Interviewer: What is the target, and where is the site?

Designer: It is a family 2 glycosyltransferase from Heyndrickxia coagulans, possibly just one domain. The site is mostly helical, with some loop residues alongside.

Interviewer: The target sequence is: MKVSVILPVYNVANYLDDCMESLARQTLPAYEIIAVDDGSKDGSRKVLKKWAARLPQLKVIRQKHSGAPGGPRNKGLALATGDYIHFLDPDDYIDHGFYGSSFACIRKHDPRYRRDE

The starting binder, a nanobody numbered sequentially along its chain, is: QVQLVESGGGLVQAGGSLRLACIASGRTSSISKTAWFRQAPGKEREFVAAISYLGFTTYYGESVKGRFTISRDNAKNTVYLQMNRLKPEDTAVYFCAAKISYNPNFRKPSAVDFWGQGTQVTVSS

Here is the predicted structure of the unmutated complex.
């Protein structure tokens, strides 16, 4: 099962380490992690750079602040190459067995899909 | 379903060092963070340090930053607290603590899911 995780990142430096560790310790790892930094002004970029050195599946994309979370989610979705899409907010986290079980929030990838806010 | 056993406490002169160990057993893969708290007589438990399950992220209370180092050996299910340049105000019972959830309030005793029995650290002047 190839899961693409899409992380819209904006000023969430205080939450990112827990979110990223929950992804890093999965018993069935995510296929790719696409973190879209929507022009963060806090330490979020520095935290993502730290984790990119540890997680080869982590891709960090930077863009100008879009004013809405839908922009970075759509950017991440356009870059996704996995079979399934998981939109994960960076102030959230997942159990270490999450991708090894069936959850309704994991969606089959449809290339025509767009997520608007 | 997680048991925590502390060791390494004792009596030490001010300026000295001690190394505490916390050995976890049971469902240790469910732990998100392991922490040290301390409690001086008549006071509430105070956050000292924490380390994430993978060991990539560490956290320190302001009073111990630069003097204490938390580390882990995952092969032994053991978390260490290296305490250097000890002061009489570091005198307390030191408790190992484990958290299951990834909860931003991990520094508060009420957020702890499992406690060890504690080990006494006494720093004489």
């Amino acid at each position: 099962m190839k899961v693409s995780v899409i992380l819209p990142v904006y000023n969430v430096a205080n939450y990112l380490d827990d979110c990223m560790e929950s992804l890093a310790r999965q018993t069935l790892p995510a296929y790719e992690i696409i973190a879209v930094d929507d022009g963060s002004k806090d330490g979020s970029r520095k935290v993502l750079k730290k984790w990119a050195a540890r997680l080869p599946q982590l891709k960090v994309i930077r863009q100008k602040h879009s004013g809405a979370p839908g922009g970075p989610r759509n950017k991440g979705l356009a870059l996704a190459t996995g079979d399934y899409i998981h939109f994960l907010d960076p102030d959230d986290y997942i159990d270490h067995g999450f991708y090894g079980s069936s959850f309704a929030c994991i969606r089959k990838h449809d290339p025509r899909y767009r997520r608007d806010e | 379903q997680v048991q925590l056993v502390e060791s390494g406490g004792g009596l030490v002169q001010a300026g000295g060092s001690l190394r505490l160990a916390c050995i976890a057993s049971g469902r240790t893969s469910s732990i998100s963070k392991t922490a040290w708290f301390r409690q001086a007589p008549g006071k509430e438990r105070e956050f000292v340090a924490a380390i994430s399950y993978l060991g990539f992220t560490t956290y320190y209370g302001e009073s111990v930053k630069g003097r204490f180092t938390i580390s882990r050996d995952n092969a032994k299910n053991t978390v260490y607290l290296q305490m250097n340049r000890l002061k009489p105000e570091d005198t307390a019972v030191y408790f190992c603590a484990a958290k299951i959830s990834y909860n931003p309030n991990f520094r508060k005793p009420s957020a702890v899911d499992f406690w060890g029995q504690g080990t006494q650290v006494t720093v004489s002047s």

How should I read the results?

Designer: Structures and outcomes alike are computed, not measured, so every effect on binding is a prediction. Each mutant is compared with the parent sequence, the best design so far.

Interviewer: Take the binder's Ser52Arg, in CDR2. The serine hydrogen-bonds to the target's Glu21.

Designer: That mutant is far inferior by the score, with no reliable placement on the target. Arginine could pair with glutamate, but probably lacks room here.

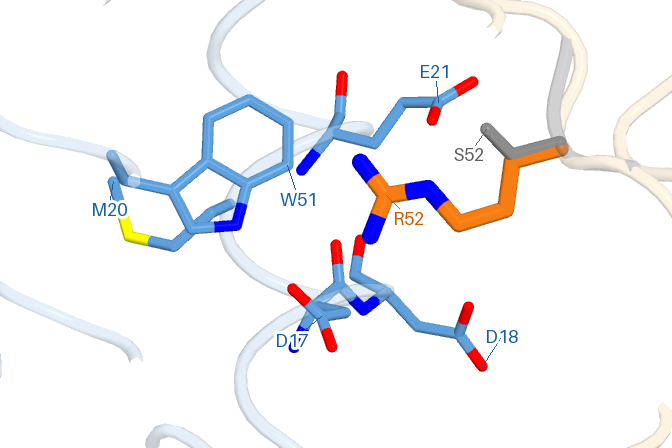
Ser52Arg overlaid on the parent's pose near Asp17, Asp18 and Glu21, with the old side chain gray, the new orange and target residues blue. Here and below, any dashes link polar atoms that lie close in one sampled model; the description keeps to bonds found in a majority of the models.

Interviewer: What about Ser29Leu with Tyr53His? CDR1's Ser29 makes a backbone hydrogen bond to the target's Arg25. Tyr53 lies against that arginine and bonds to Glu21 through its backbone.

Designer: The pair is inferior, and its pose is uncertain. Histidine may cover Arg25 less well, but the two effects cannot be separated.

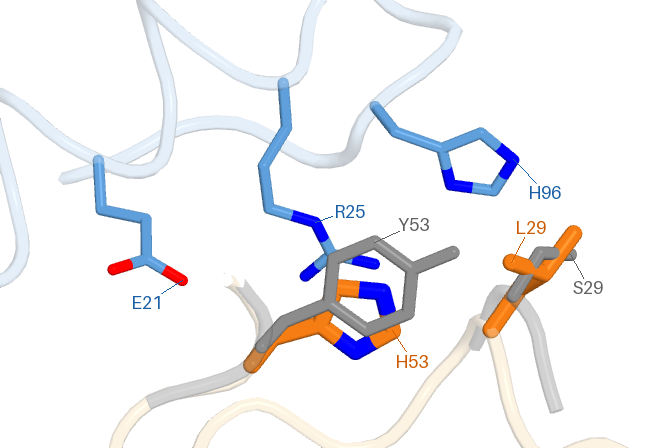
Ser29Leu and Tyr53His with the target's Glu21, Arg25 and His96.

Interviewer: And Ser29Asp, at that same backbone contact?

Designer: By the score, it ties. The bond to Arg25 survives, plausibly because it needs no particular side chain. The binder's Tyr102 gains packing against Glu21 and loses its backbone bond to the target's Tyr93.

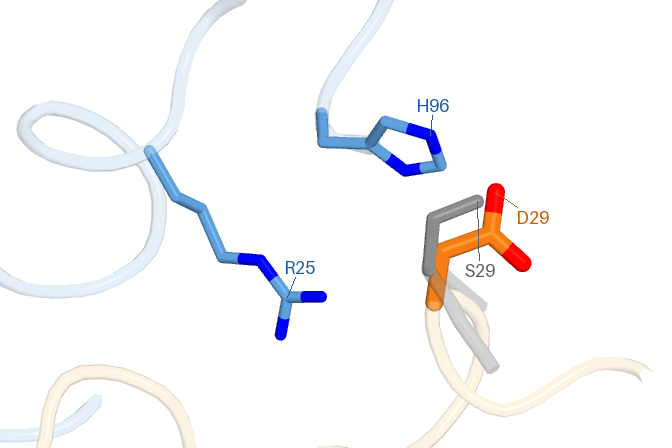
Ser29Asp beside the target's Arg25 and His96.

Interviewer: Thr57, in CDR2, rests against the target's Asp17. How does Thr57Lys fare?

Designer: It is far inferior. No dependable pose emerges, suggesting that a long, flexible side chain fits poorly despite its complementary charge.

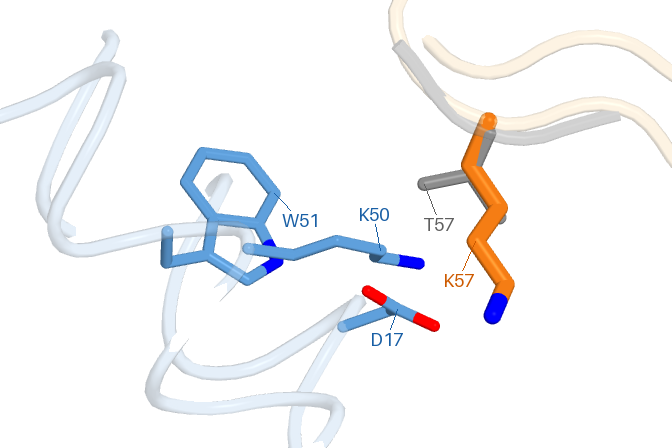
Thr57Lys overlaid on the parent's pose near the target's Asp17, Lys50 and Trp51.

Interviewer: Ser32, in CDR1, only grazes the target's Glu21 and Arg25. What does Ser32Asp do?

Designer: The score marks it far inferior, and its placement is unresolved. Repulsion from Glu21 may outweigh any attraction to Arg25.

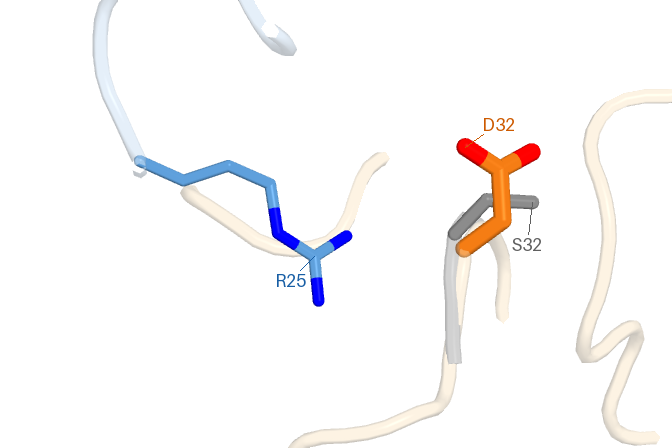
Ser32Asp beside the target's Arg25.

Interviewer: In CDR3, Ser101 brushes the target's Tyr93. What about Ser101Val?

Designer: It is about level with the parent sequence. Valine also just brushes Tyr93, so its hydrophobic surface seems to go unused. Tyr102 loses its backbone bond to that residue.

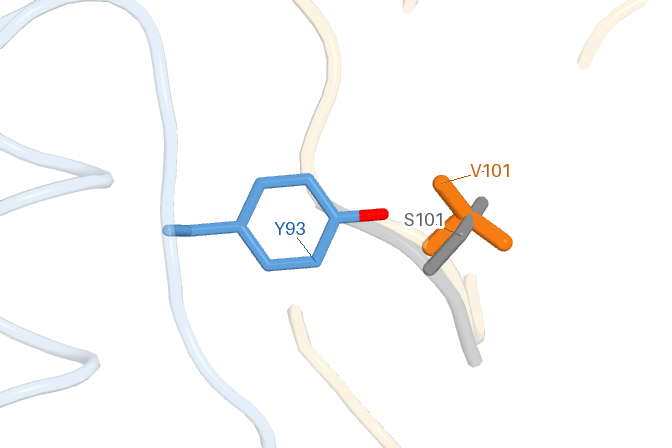
Ser101Val beside the target's Tyr93.

Interviewer: Suppose Ile31Glu accompanies Ser52Arg. Ile31's backbone bonds to Arg25, and Ser52 bonds to Glu21.

Designer: Together they are far inferior, without a credible pose. Ser52Arg does similar damage alone, so we learn little about Ile31Glu.

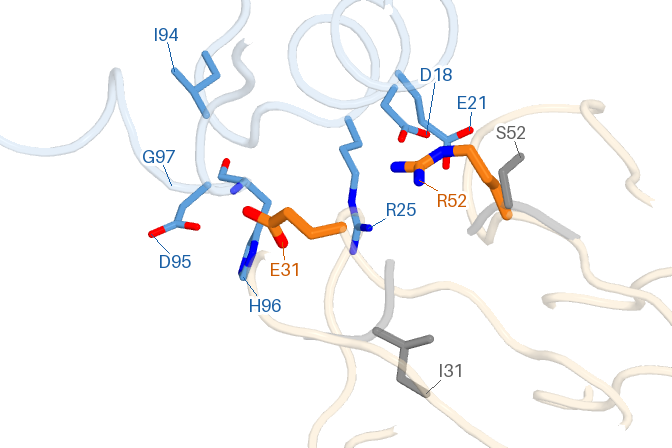
Ile31Glu and Ser52Arg overlaid on the parent's pose near the target's Asp18, Glu21, Arg25 and His96.

Interviewer: And Ser29Arg, where the serine's backbone holds Arg25?

Designer: The score is essentially unchanged, and the bond remains. Either charge is tolerated here, which fits a contact made by the main chain.

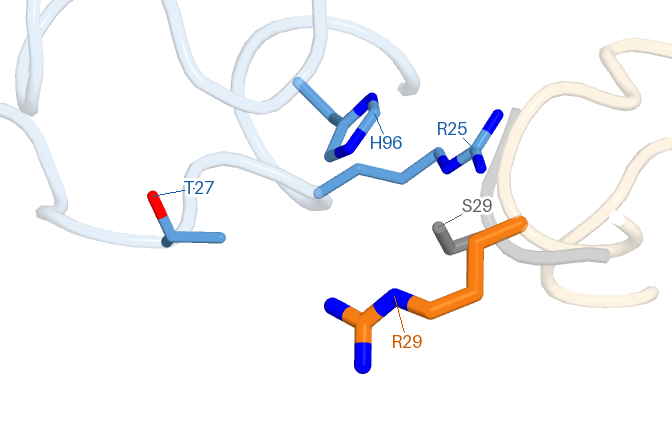
Ser29Arg with the target's Arg25, Thr27 and His96.

Interviewer: Ser52Ala removes the hydroxyl that bonds to Glu21. What follows?

Designer: An inferior mutant, with an uncertain pose. Alanine still occupies space beside the carboxylate but cannot hydrogen-bond through its side chain, which may explain the loss.

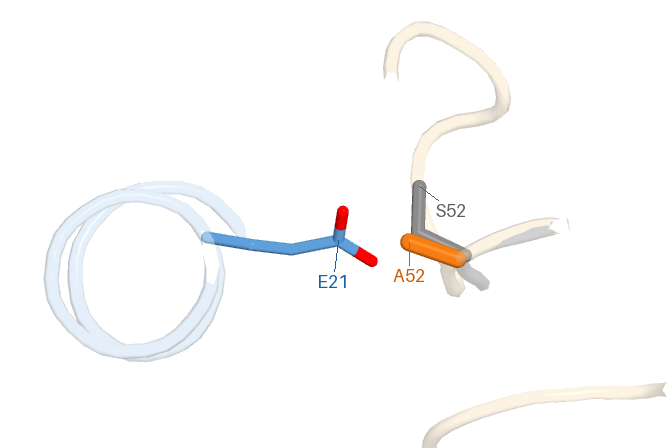
Ser52Ala overlaid on the parent's pose beside the target's Glu21.

Interviewer: CDR2's Phe56 lies against the target's Trp51 and Arg54. What about Phe56Ile?

Designer: The two are comparable by the score. Isoleucine keeps both contacts, so this patch appears to accept hydrophobic bulk without needing a ring.

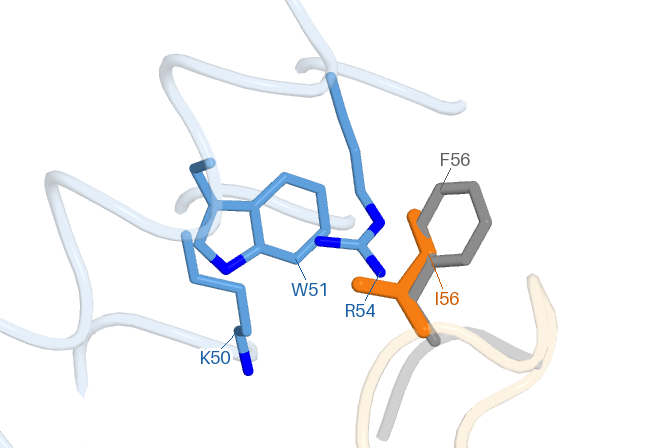
Phe56Ile against the target's Lys50, Trp51 and Arg54.

Interviewer: Lys99, in CDR3, has no lasting contact with the target. How does Lys99Gln compare?

Designer: It is superior by the score and becomes the parent sequence. Glutamine makes no steady contact either, and Tyr102 loses its backbone bond to Tyr93, so the contacts do not explain the gain.

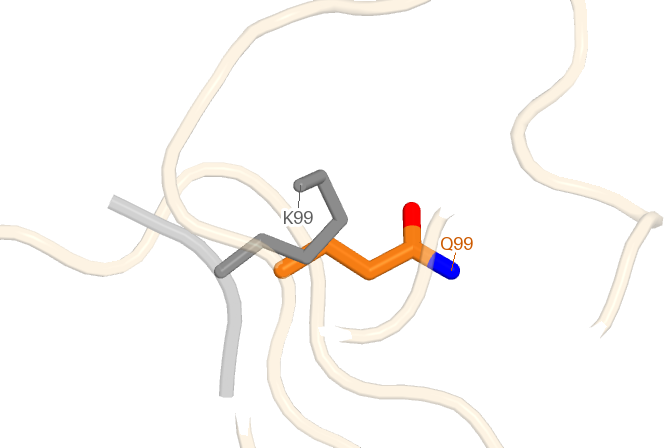
Lys99Gln, with no target residue close enough to draw.

Interviewer: Consider Tyr53Arg with Asn103Tyr. Tyr53 contacts Glu21 and Arg25, while CDR3's Asn103 lightly touches the target's Asp18.

Designer: That combination is far inferior and cannot be placed reliably. Arginine might repel Arg25, or tyrosine might crowd Asp18; neither change is isolated.

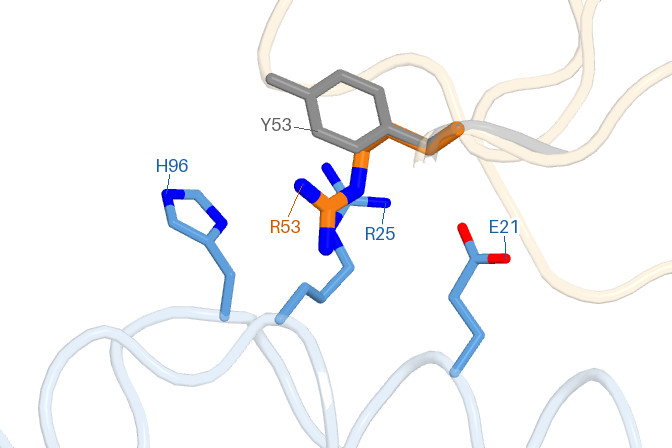
Tyr53Arg overlaid on the parent's pose near the target's Glu21, Arg25 and His96.

Interviewer: What about Ser52Gly with Asn103Gly, replacing the serine bonded to Glu21 and the asparagine skimming Asp18?

Designer: This mutant is superior, and both changes enter the parent sequence. Gly52 only grazes Glu21, but Tyr102 now hydrogen-bonds to that glutamate, and Gly103's backbone bonds to Asp18. Removing side chains may let the loops settle closer, offsetting the lost serine bond in a way alanine alone does not. Neither glycine can be credited separately.

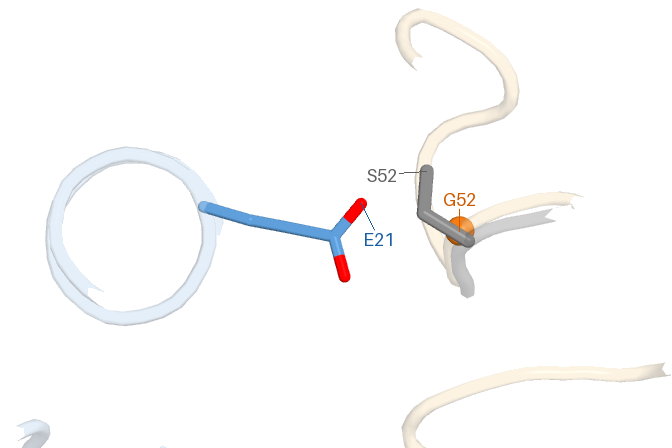
Ser52Gly beside the target's Glu21.

Interviewer: And Thr57Pro with Tyr59Phe? Thr57 sits on Asp17, and Tyr59, also in CDR2, is in faint contact with Asp17 and Asp18.

Designer: By the score they are far inferior, with no trustworthy pose. Proline may distort the backbone, or the missing tyrosine hydroxyl may matter near these acids.

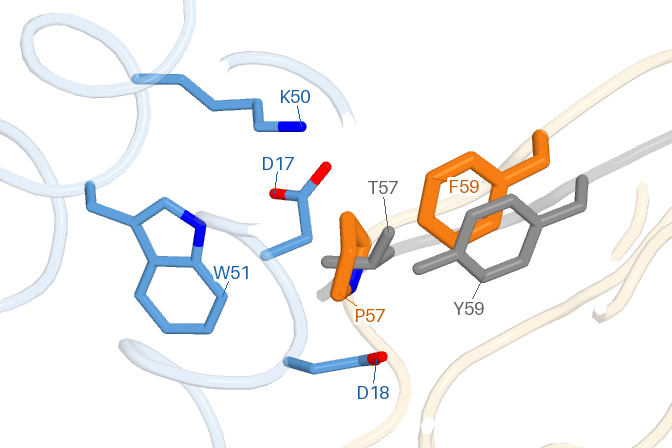
Thr57Pro and Tyr59Phe with the target's Asp17, Asp18, Lys50 and Trp51.

Interviewer: CDR3's Asn105 makes no steady target contact. What does Asn105Asp do?

Designer: It leaves the score about where it is. Aspartate also stays clear of the target, which probably makes its charge unimportant.

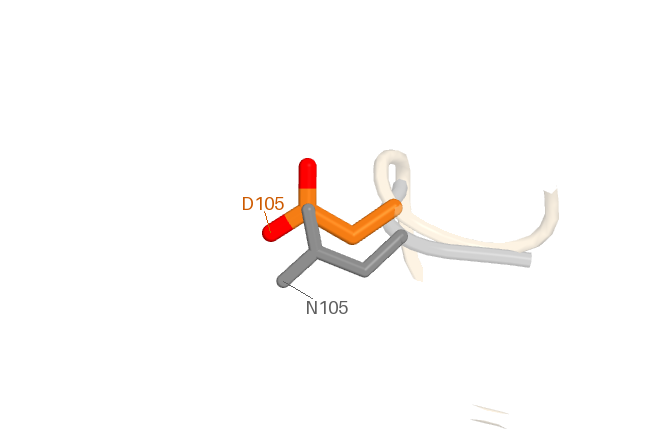
Asn105Asp, with no target residue within drawing range.

Interviewer: How about Thr57Tyr, replacing the threonine against Asp17?

Designer: It comes out inferior. Yet tyrosine packs against Asp17, Glu21 and Trp51 and hydrogen-bonds to Asp18, while Tyr59 gains a bond to Asp17. Those contacts do not explain the drop. Taken with lysine, the result suggests that this position prefers a compact residue.

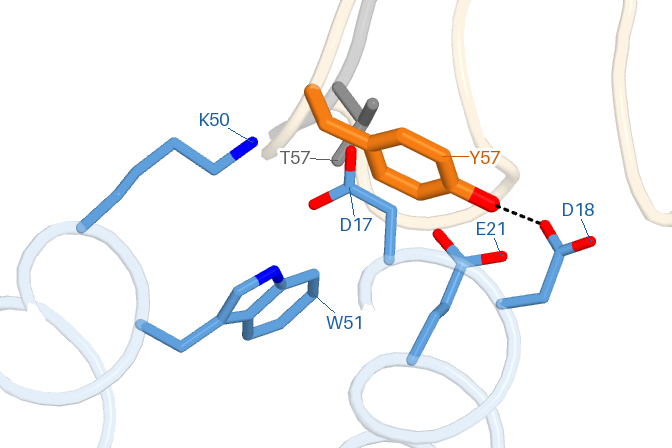
Thr57Tyr among the target's Asp17, Asp18, Glu21 and Trp51.

Interviewer: And Ser101Asn, where serine just reaches Tyr93?

Designer: The score rates it superior, so it joins the parent sequence. Asparagine's contact with Tyr93 is equally marginal. It may support the loop's shape in a way valine does not, but the contacts offer no explanation.

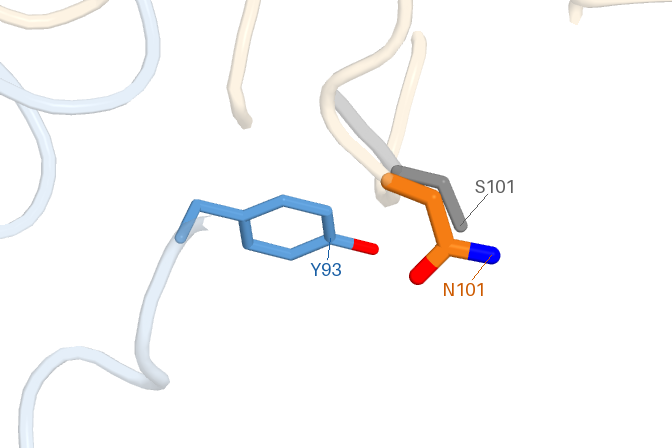
Ser101Asn beside the target's Tyr93.

Interviewer: CDR2's Gly55 makes glancing contact with Glu21. What about Gly55His?

Designer: It is far inferior, and the pose becomes uncertain. The ring may crowd the target, or the loop may need a backbone bend that glycine adopts easily.

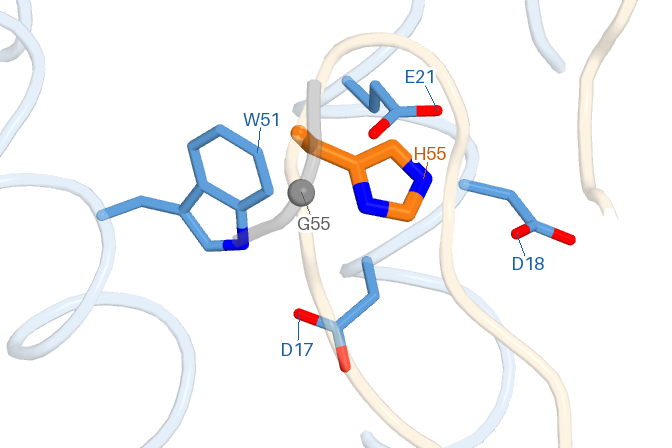
Gly55His overlaid on the parent's pose near the target's Asp17, Asp18, Glu21 and Trp51.

Interviewer: Which design is best overall?

Designer: The one carrying Ser52Gly, Lys99Gln, Ser101Asn and Asn103Gly. It is far superior to the start by the score, and its interface is predicted with moderate confidence.

Its sequence is: QVQLVESGGGLVQAGGSLRLACIASGRTSSISKTAWFRQAPGKEREFVAAIGYLGFTTYYGESVKGRFTISRDNAKNTVYLQMNRLKPEDTAVYFCAAQINYGPNFRKPSAVDFWGQGTQVTVSS

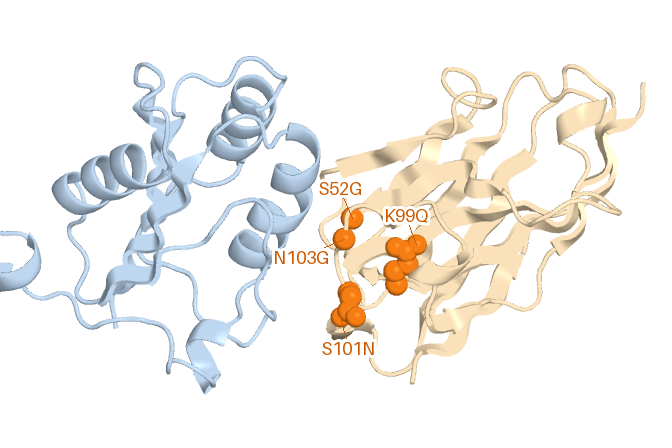
The final complex, target pale blue and binder pale orange, with side chains that differ from the start as orange spheres.

Interviewer: What does this target want from a binder?

Designer: The predictions favor close contact with the target's Asp18, Glu21 and Arg25, much of it through backbone. Binder positions 29 and 31 bond that way to Arg25, Tyr53 and Leu54 to Glu21, and Gly103 to Asp18.

Among the side chains, Lys33 forms a salt bridge with Asp18. Tyr102 packs against Asp18, Glu21 and Tyr93 and hydrogen-bonds to Glu21 and Arg25. Tyr53 and Leu54 cover Arg25, with Leu54 also reaching the target's Ala24, and Pro104 rests on the target's Tyr15. Position 56 suits a hydrophobic residue against Trp51 and Arg54.

The predictions also favor glycines together at 52 and 103, glycine at 55, compact threonine at 57, glutamine at 99 and asparagine at 101, while 29 and 105 tolerate charge. They argue against aspartate at 32 and bulk at 52, 55 or 57, even when a positive charge looks well matched to the target's acids.